# A nanobody against a bacterial RelE/StbE family toxin

The target was a bacterial RelE/StbE family addiction module toxin.

Target sequence: MQTVIETPAYLISAKEEGITPEELFNIVSFIAANPDAGDLMQGTGGARKVRFPTKHKGKSGGYRVITFFGGQNIPVFLLDIYSKSSQGNLTKSEKNELKKILTALLDEYRKEK

Starting nanobody, numbered sequentially along the chain: EVQLVESGGGLVQPGGSLRLSCAASGFTFNMYGMSWVRQAPGKGLEWVATITNRKGLIDYVDSVKGRFTISRDNAKKSLYLQMNSLRAEDTAVYYCARLSLIFYNIDYRGQGTLVTVSS

Backbone model:
């Protein structure tokens, strides 16, 4: 089991998508047990896309959760959530921006005082 | 280089209206949530309103609900604050602020535009 951090961006996206408290709990529980789950997103500096089924009619393909697993001594970050119908793939510019942020996040956790 | 330039401030009577604008450049505007924050004379920063980038989820501090409207135009890379029914306590320097992608903390803000509400 690994510590999971639900970032503010993730929680806002979850609210926009109408994700239920039950769904939120199931997502956190799964990622905590499976921190390296999902497919690596090329060009993002280590973000992964994890697919979850939905109980909502009309949201085919379920939800995508974007995670960052930077190492065994670092919490797994939940970065975003969206349905496939709500959002397409990240552009190269967006991937580069995410890479900068995740690189900085990892550096913060590796700092020694 | 990230730039945020506010405009539209000025002197207005109580009950009056102003529309603030913020011109953004140097970043992919539609990727970022945006906020207005303000600082009254001798006070700290107060969050006023936020608009998200995706579905446009909007929230306001209670003291401005029903009087202020935040909006954005992604094509013009602009953020707006329509301020109606202005009160003396709305007097402040108003700042356009960009929210970081992951943690939604303010990572950039402009120089501000002064709004003075006085009889």
């Amino acid at each position: 089991m690994q510590t999971v951090i639900e970032t503010p961006a993730y929680l806002i996206s979850a609210k926009e998508e109408g994700i239920t408290p039950e769904e939120l709990f199931n997502i956190v529980s799964f990622i905590a047990a499976n921190p390296d789950a999902g497919d690596l997103m090329q060009g993002t500096g280590g973000a992964r896309k994890v697919r979850f089924p939905t109980k909502h009619k009309g949201k085919s393909g379920g939800y995508r959760v974007i995670t960052f697993f930077g190492g065994q001594n670092i919490p797994v970050f939940l970065l975003d959530i969206y349905s496939k119908s709500s959002q397409g793939n990240l552009t190269k510019s967006e991937k580069n921006e995410l890479k900068k942020i995740l690189t900085a996040l990892l550096d913060e956790y590796r700092k020694e005082k | 280089e990230v730039q945020l330039v506010e405009s539209g401030g000025g002197l207005v009577q109580p009950g009056g209206s102003l529309r603030l604008s913020c011109a953004a450049s140097g970043f992919t505007f539609n990727m970022y949530g945006m906020s207005w924050v303000r600082q009254a004379p001798g006070k700290g920063l107060e969050w006023v309103a936020t608009i998200t980038n995706r579905k446009g989820l909007i929230d306001y501090v209670d003291s401005v609900k029903g009087r202020f409207t935040i909006s954005r135009d992604n094509a013009k890379k602009s953020l707006y604050l329509q301020m109606n029914s202005l009160r003396a306590e709305d007097t402040a320097v108003y700042y356009c602020a960009r929210l970081s992608l992951i943690f939604y903390n303010i990572d950039y803000r402009g120089q501000g535009t002064l709004v003075t509400v006085s009889s």

All structures and effects on binding were computed with a model rather than measured.

## Across the three CDR loops

The first variant, L101→I in the nanobody's CDR3, left predicted affinity essentially unchanged. Both side chains rested against the target's I101, a helix residue that happens to share the number. The similarly hydrophobic isomers apparently did the same job, and the starting design remained the parent.

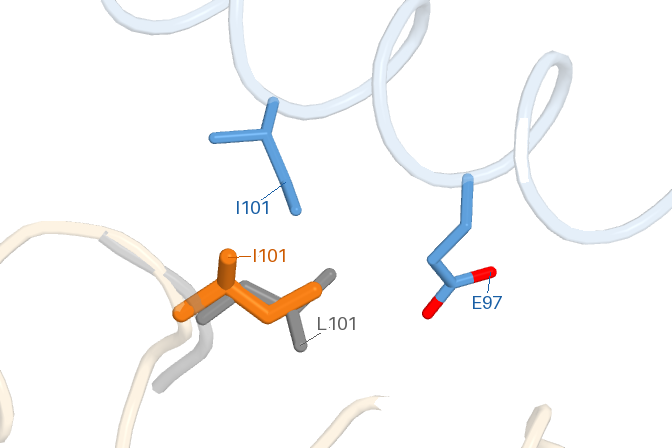
L101→I beside target E97 and I101, with the old side chain in gray, the new one in orange and target residues in blue. Here and below, any dashes link polar atoms that lie close in one sampled model; the text counts only contacts that most of the models share.

R54→H, in CDR2, was expected to reduce affinity. The arginine had formed a salt bridge with target D80 and hydrogen bonds to target Q87 and the I81 backbone. Histidine, shorter and mostly neutral, probably could not reproduce these, though the model could not place this variant reliably.

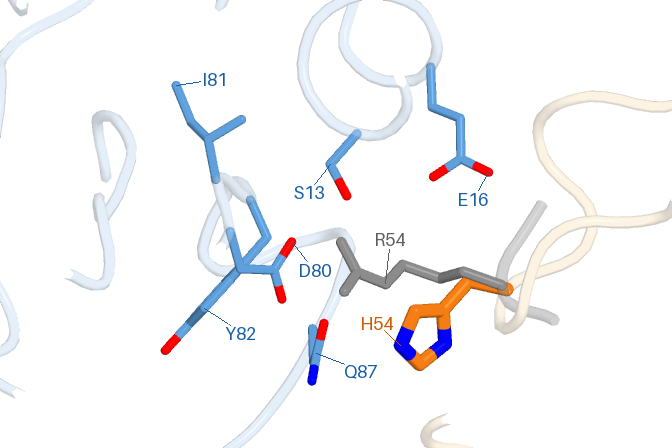
R54→H among target residues including D80, I81 and Q87.

With T28→L in CDR1, predicted affinity fell sharply. The threonine had only grazed target S93, and the variant's binding pose was uncertain, so the contacts did not explain the size of the drop.

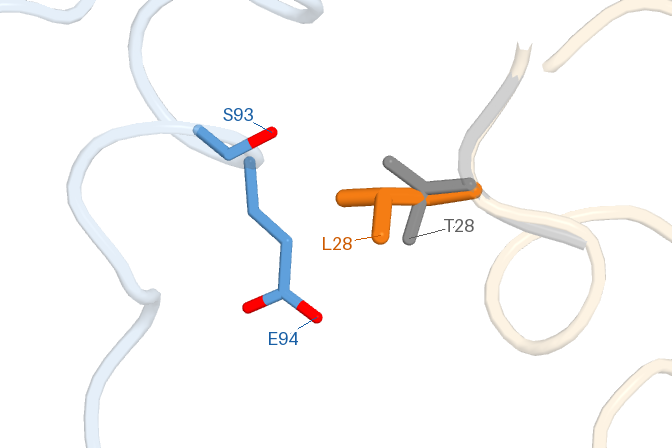
T28→L, overlaid on the parent's pose, near target S93 and E94.

F103→D in CDR3 was about as likely to bind as the parent, by the model, and was not kept. The ring had leaned on target L105, whereas aspartate merely brushed target P8. Binder I102 also lost contact with target L79, while binder T28 gained a hydrogen bond to target E97, which may have offset the losses.

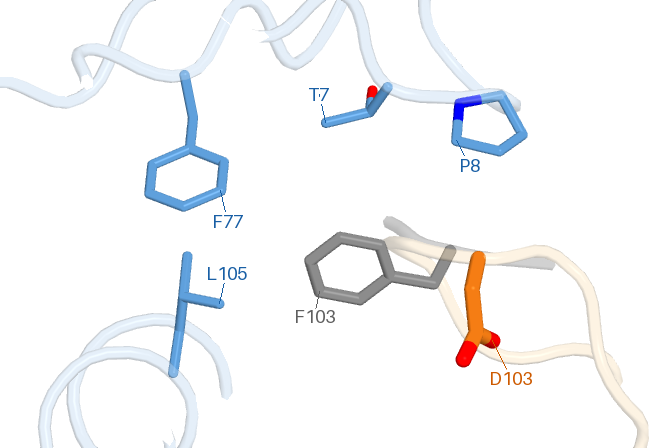
F103→D with target T7, P8, F77 and L105.

Back in CDR2, R54→T lowered predicted affinity. No dependable pose emerged, but a small, uncharged threonine cannot make arginine's salt bridge to target D80 and would probably struggle to reach its other partners.

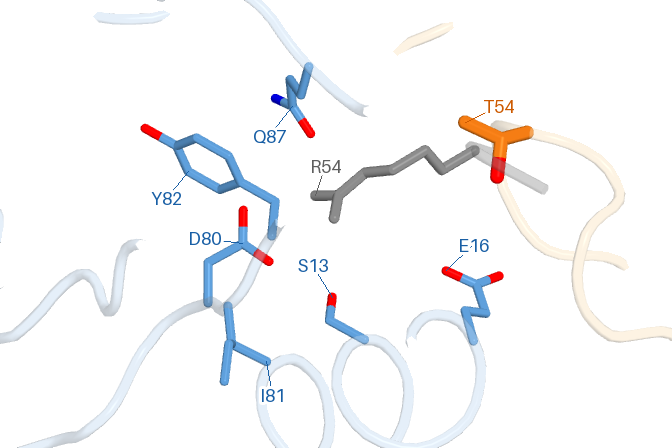
R54→T, overlaid on the parent's pose, near target D80, I81 and Q87.

R54→N was also less likely to bind, by the model. Asparagine found no lasting partner in place of arginine's, and the nanobody shifted. Binder M31 moved from target E94 to I101 and binder S100 reached target E108, while hydrogen bonds from binder Y32 to target E97 and binder T52 to target E16 disappeared. Polarity alone seemed insufficient at this position.

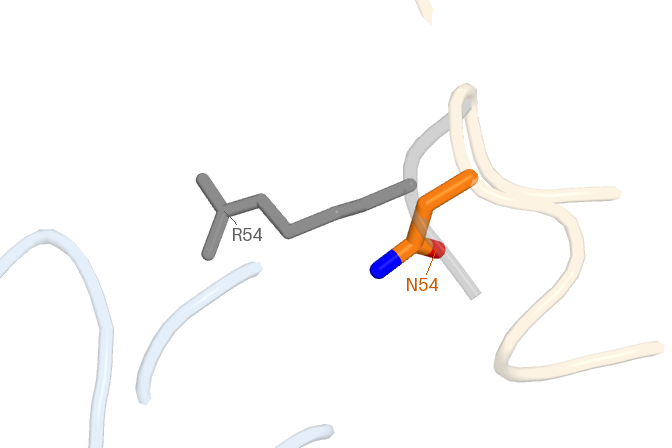
R54→N, with the parent overlaid on the variant's pose.

I102→H in CDR3 was expected to reduce affinity greatly. The isoleucine had nestled among target T7, L79 and I101, with a backbone-to-backbone hydrogen bond to target A9. The variant's placement was unresolved, but a polar ring was plausibly a poor match for this largely hydrophobic patch.

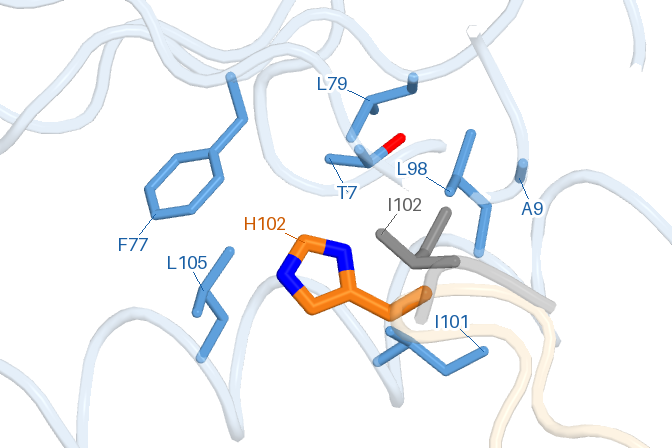
I102→H, overlaid on the parent's pose, among target residues including T7, A9, L79 and I101.

## CDR2 and CDR1 along the target's helices

N53→P in CDR2 raised predicted affinity substantially, and this variant became the parent. Neither residue made sustained contact with the target. Nearby, binder G56 gained a backbone hydrogen bond to target E16, while binder K55 gave up its packing against target E16 and its salt bridge to E17. Proline restricts the backbone, so it may have favored a loop shape better suited to this helix.

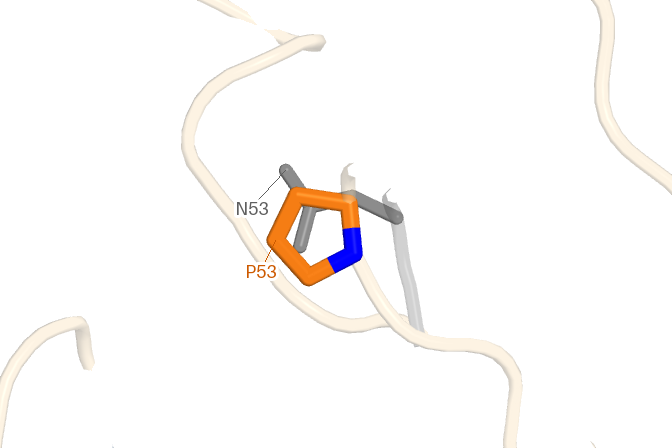
N53→P in the nanobody's CDR2.

On this new parent, T28→I reduced predicted affinity. The threonine had now been lying against target E97, whereas isoleucine met target L90 and E94 in a shifted pose. Binder V2 and F27 picked up target E97, but binder N30 lost its hydrogen bond to target E94, and binder M31 left both glutamates. As with leucine, a larger hydrophobic group seemed ill suited to this polar surface.

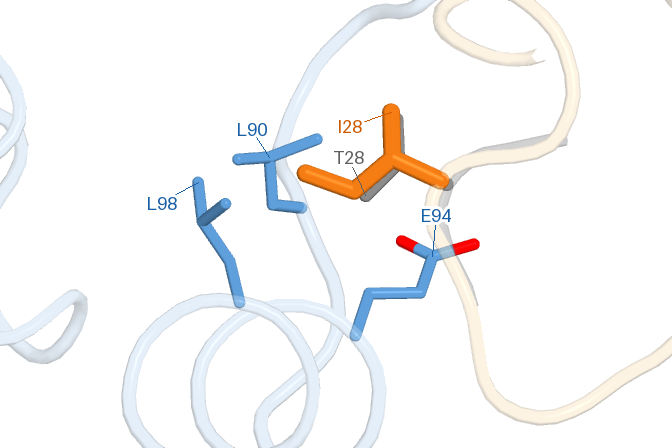
T28→I near target L90, E94 and L98, with the parent overlaid on the variant's pose.

The model rated G33→S, in CDR1, less likely to bind. Neither glycine nor serine engaged the target consistently, and binder R54 gained a salt bridge to target E16, so the contacts offered no clear reason for the decline.

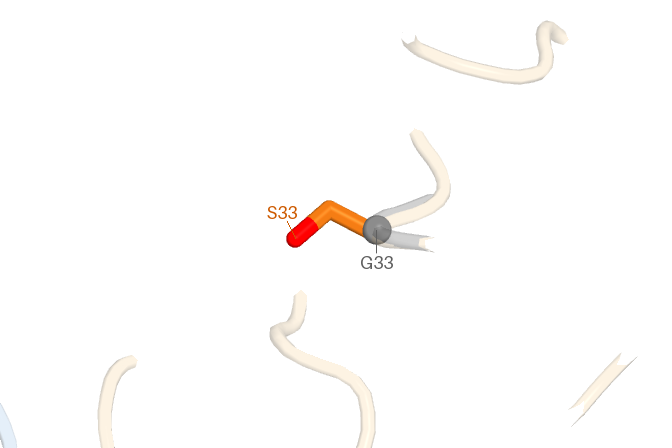
G33→S in the nanobody's CDR1.

T28→N was expected to enhance affinity and was carried forward alongside P53. Where threonine had simply rested against target E97, asparagine hydrogen-bonded to the side chain and backbone of target S93, and used its own side chain and backbone to bond with E97. It also fitted against these residues and target E94. An amide both donates and accepts hydrogen bonds, which likely suited this helix in a way leucine and isoleucine could not.

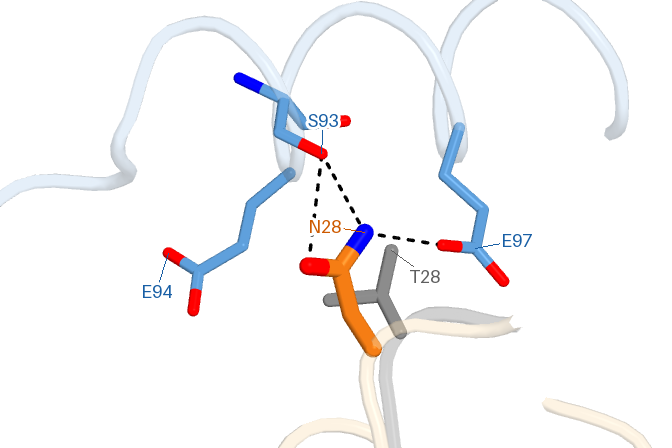
T28→N with target S93, E94 and E97.

Next door, F27→R brought a steep fall in predicted affinity. Phenylalanine had only skimmed target E97, and arginine held no contact of its own. Despite some new packing elsewhere, binder N28 lost its hydrogen bonds to target E97 and the S93 backbone. The ring may therefore have served as a support that held CDR1 in position.

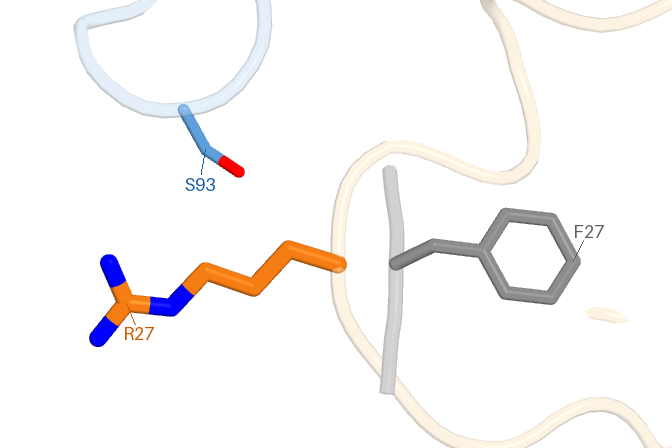
F27→R near target S93, with the parent overlaid on the variant's pose.

## Hydrophobic surfaces and their polar neighbors

Predicted affinity rose with L101→Y in CDR3, and the substitution joined N28 and P53 in the parent. Leucine had contacted target I101, while tyrosine kept that contact and added target L98. The broad ring probably covered more of the helix's hydrophobic face than either leucine or isoleucine could.

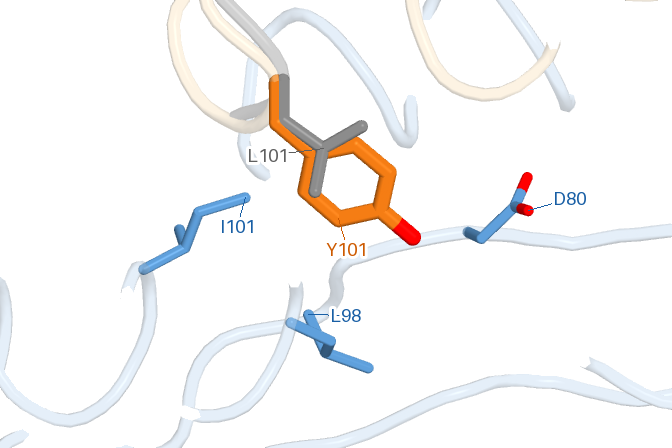
L101→Y with target D80, L98 and I101.

L57→R in CDR2 made binding far less likely, by the model. Leucine had lain across target I12, K15 and E16. Arginine retained the packing against E16 alone and brought its positive charge close to target K15, while binder N28 and R54 lost some packing too. Charge repulsion and reduced hydrophobic contact were the likely costs.

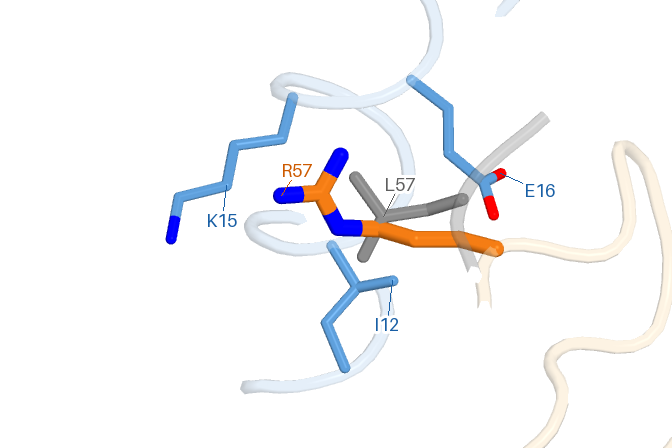
L57→R with target I12, K15 and E16.

R54→L caused a large drop in predicted affinity. In this parent, arginine had paired with target D80, hydrogen-bonded to target S13, Q87 and the I81 backbone, and pressed against target S86. Leucine made only glancing contact with target Q87 and E94, and binder N28 lost part of its hold. Like the earlier substitutions here, this suggested a need for arginine's combination of length, charge and hydrogen-bond donors.

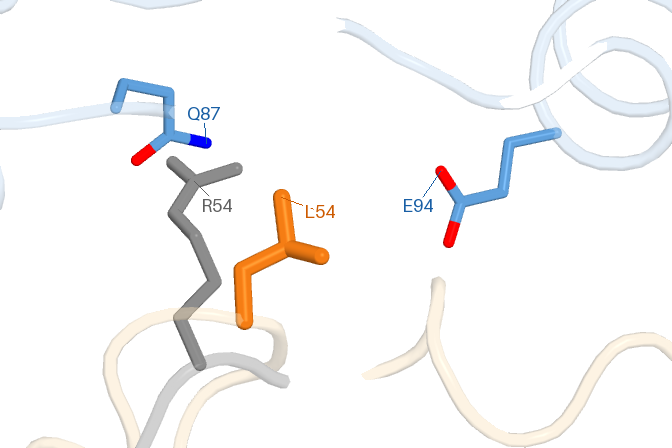
R54→L near target Q87 and E94, with the parent overlaid on the variant's pose.

## Aromatic side chains in CDR3 and CDR1

F103→P was expected to weaken binding severely. Phenylalanine had sat against target P8 and L105, but proline met target I5 and F77 instead. Other contacts rearranged, with binder Y101 reaching target A9 and binder N28 losing contacts with target S93 and E94. Since aspartate had been tolerated in the starting design, proline's backbone constraint was a likelier cause than the missing ring.

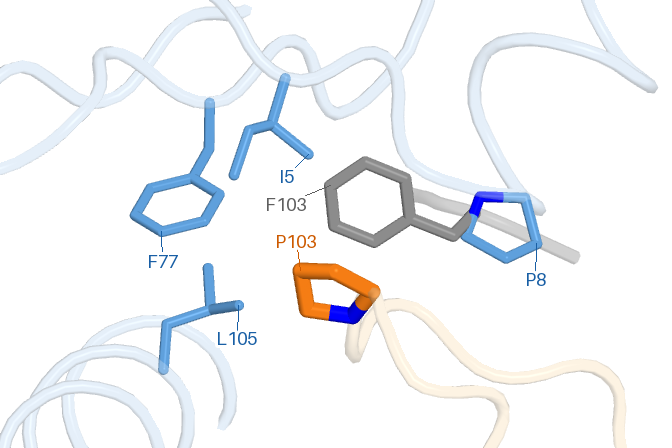
F103→P near target I5, P8, F77 and L105, with the parent overlaid on the variant's pose.

F103→L made little difference to predicted affinity, and the parent was retained. Leucine kept the contact with target P8 but not L105, again suggesting that this position did not require an aromatic ring.

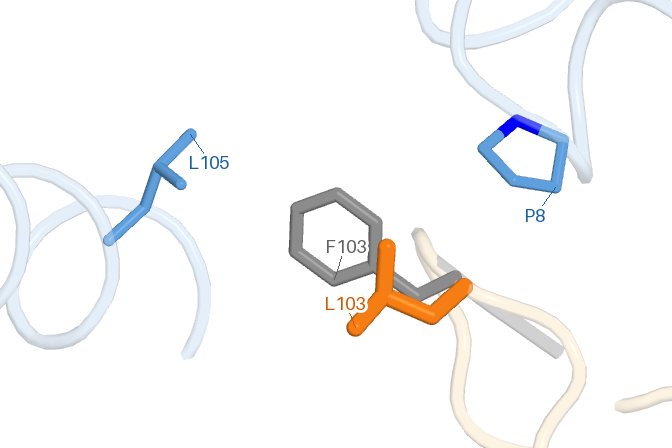
F103→L with target P8 and L105.

Y32→W in CDR1 was much less likely to bind, by the model. Tryptophan preserved a hydrogen bond to target E97 but traded tyrosine's packing there for target I101. Meanwhile, binder N28 lost contacts with target S93, and binder R54 came away from target S86. The bulkier ring may have disturbed how the loops were seated.

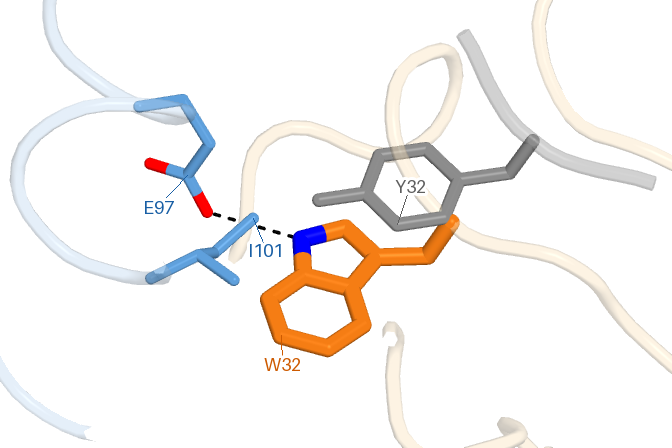
Y32→W with target E97 and I101.

## What this target wants from a binder

The best design carried T28→N/N53→P/L101→Y. Its predicted affinity was far above that of the starting nanobody, and its interface was modelled with confidence.

Final sequence: EVQLVESGGGLVQPGGSLRLSCAASGFNFNMYGMSWVRQAPGKGLEWVATITPRKGLIDYVDSVKGRFTISRDNAKKSLYLQMNSLRAEDTAVYYCARLSYIFYNIDYRGQGTLVTVSS

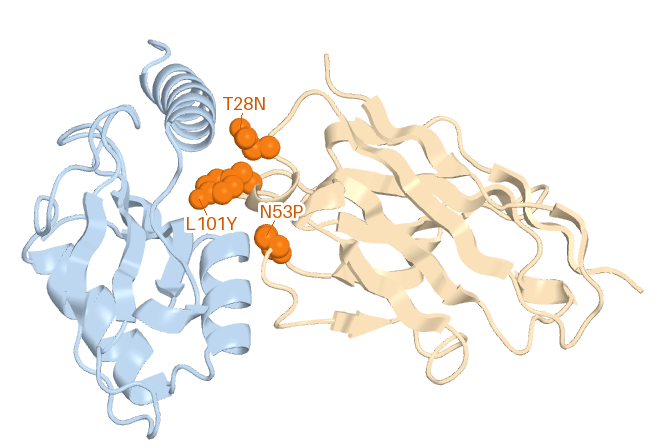
The final complex, with the target in pale blue, the nanobody in pale orange and the side chains of T28→N/N53→P/L101→Y as orange spheres.

The predictions favored hydrogen-bonding partners for the target's polar S93, E94 and E97: asparagine at binder position 28, supported by N30 and Y32. In CDR2 they favored arginine at 54, reaching target D80 and its neighbors, over every replacement tried. Leucine at 57 suited the target helix around I12, K15 and E16, while proline at 53 appeared to help indirectly through loop shape.

In CDR3, the model preferred hydrophobic coverage, with tyrosine at 101 over target L98 and I101, and isoleucine at 102 among target T7, L79, I101 and L105. Binder position 103 was more forgiving, accepting aspartate or leucine but not proline.

The predictions argued against leucine or isoleucine at binder position 28, histidine at 102, tryptophan at 32 and a positive charge beside target K15. They also favored keeping binder F27 and G33, showing that residues with little or no direct contact could still matter to the modelled interface.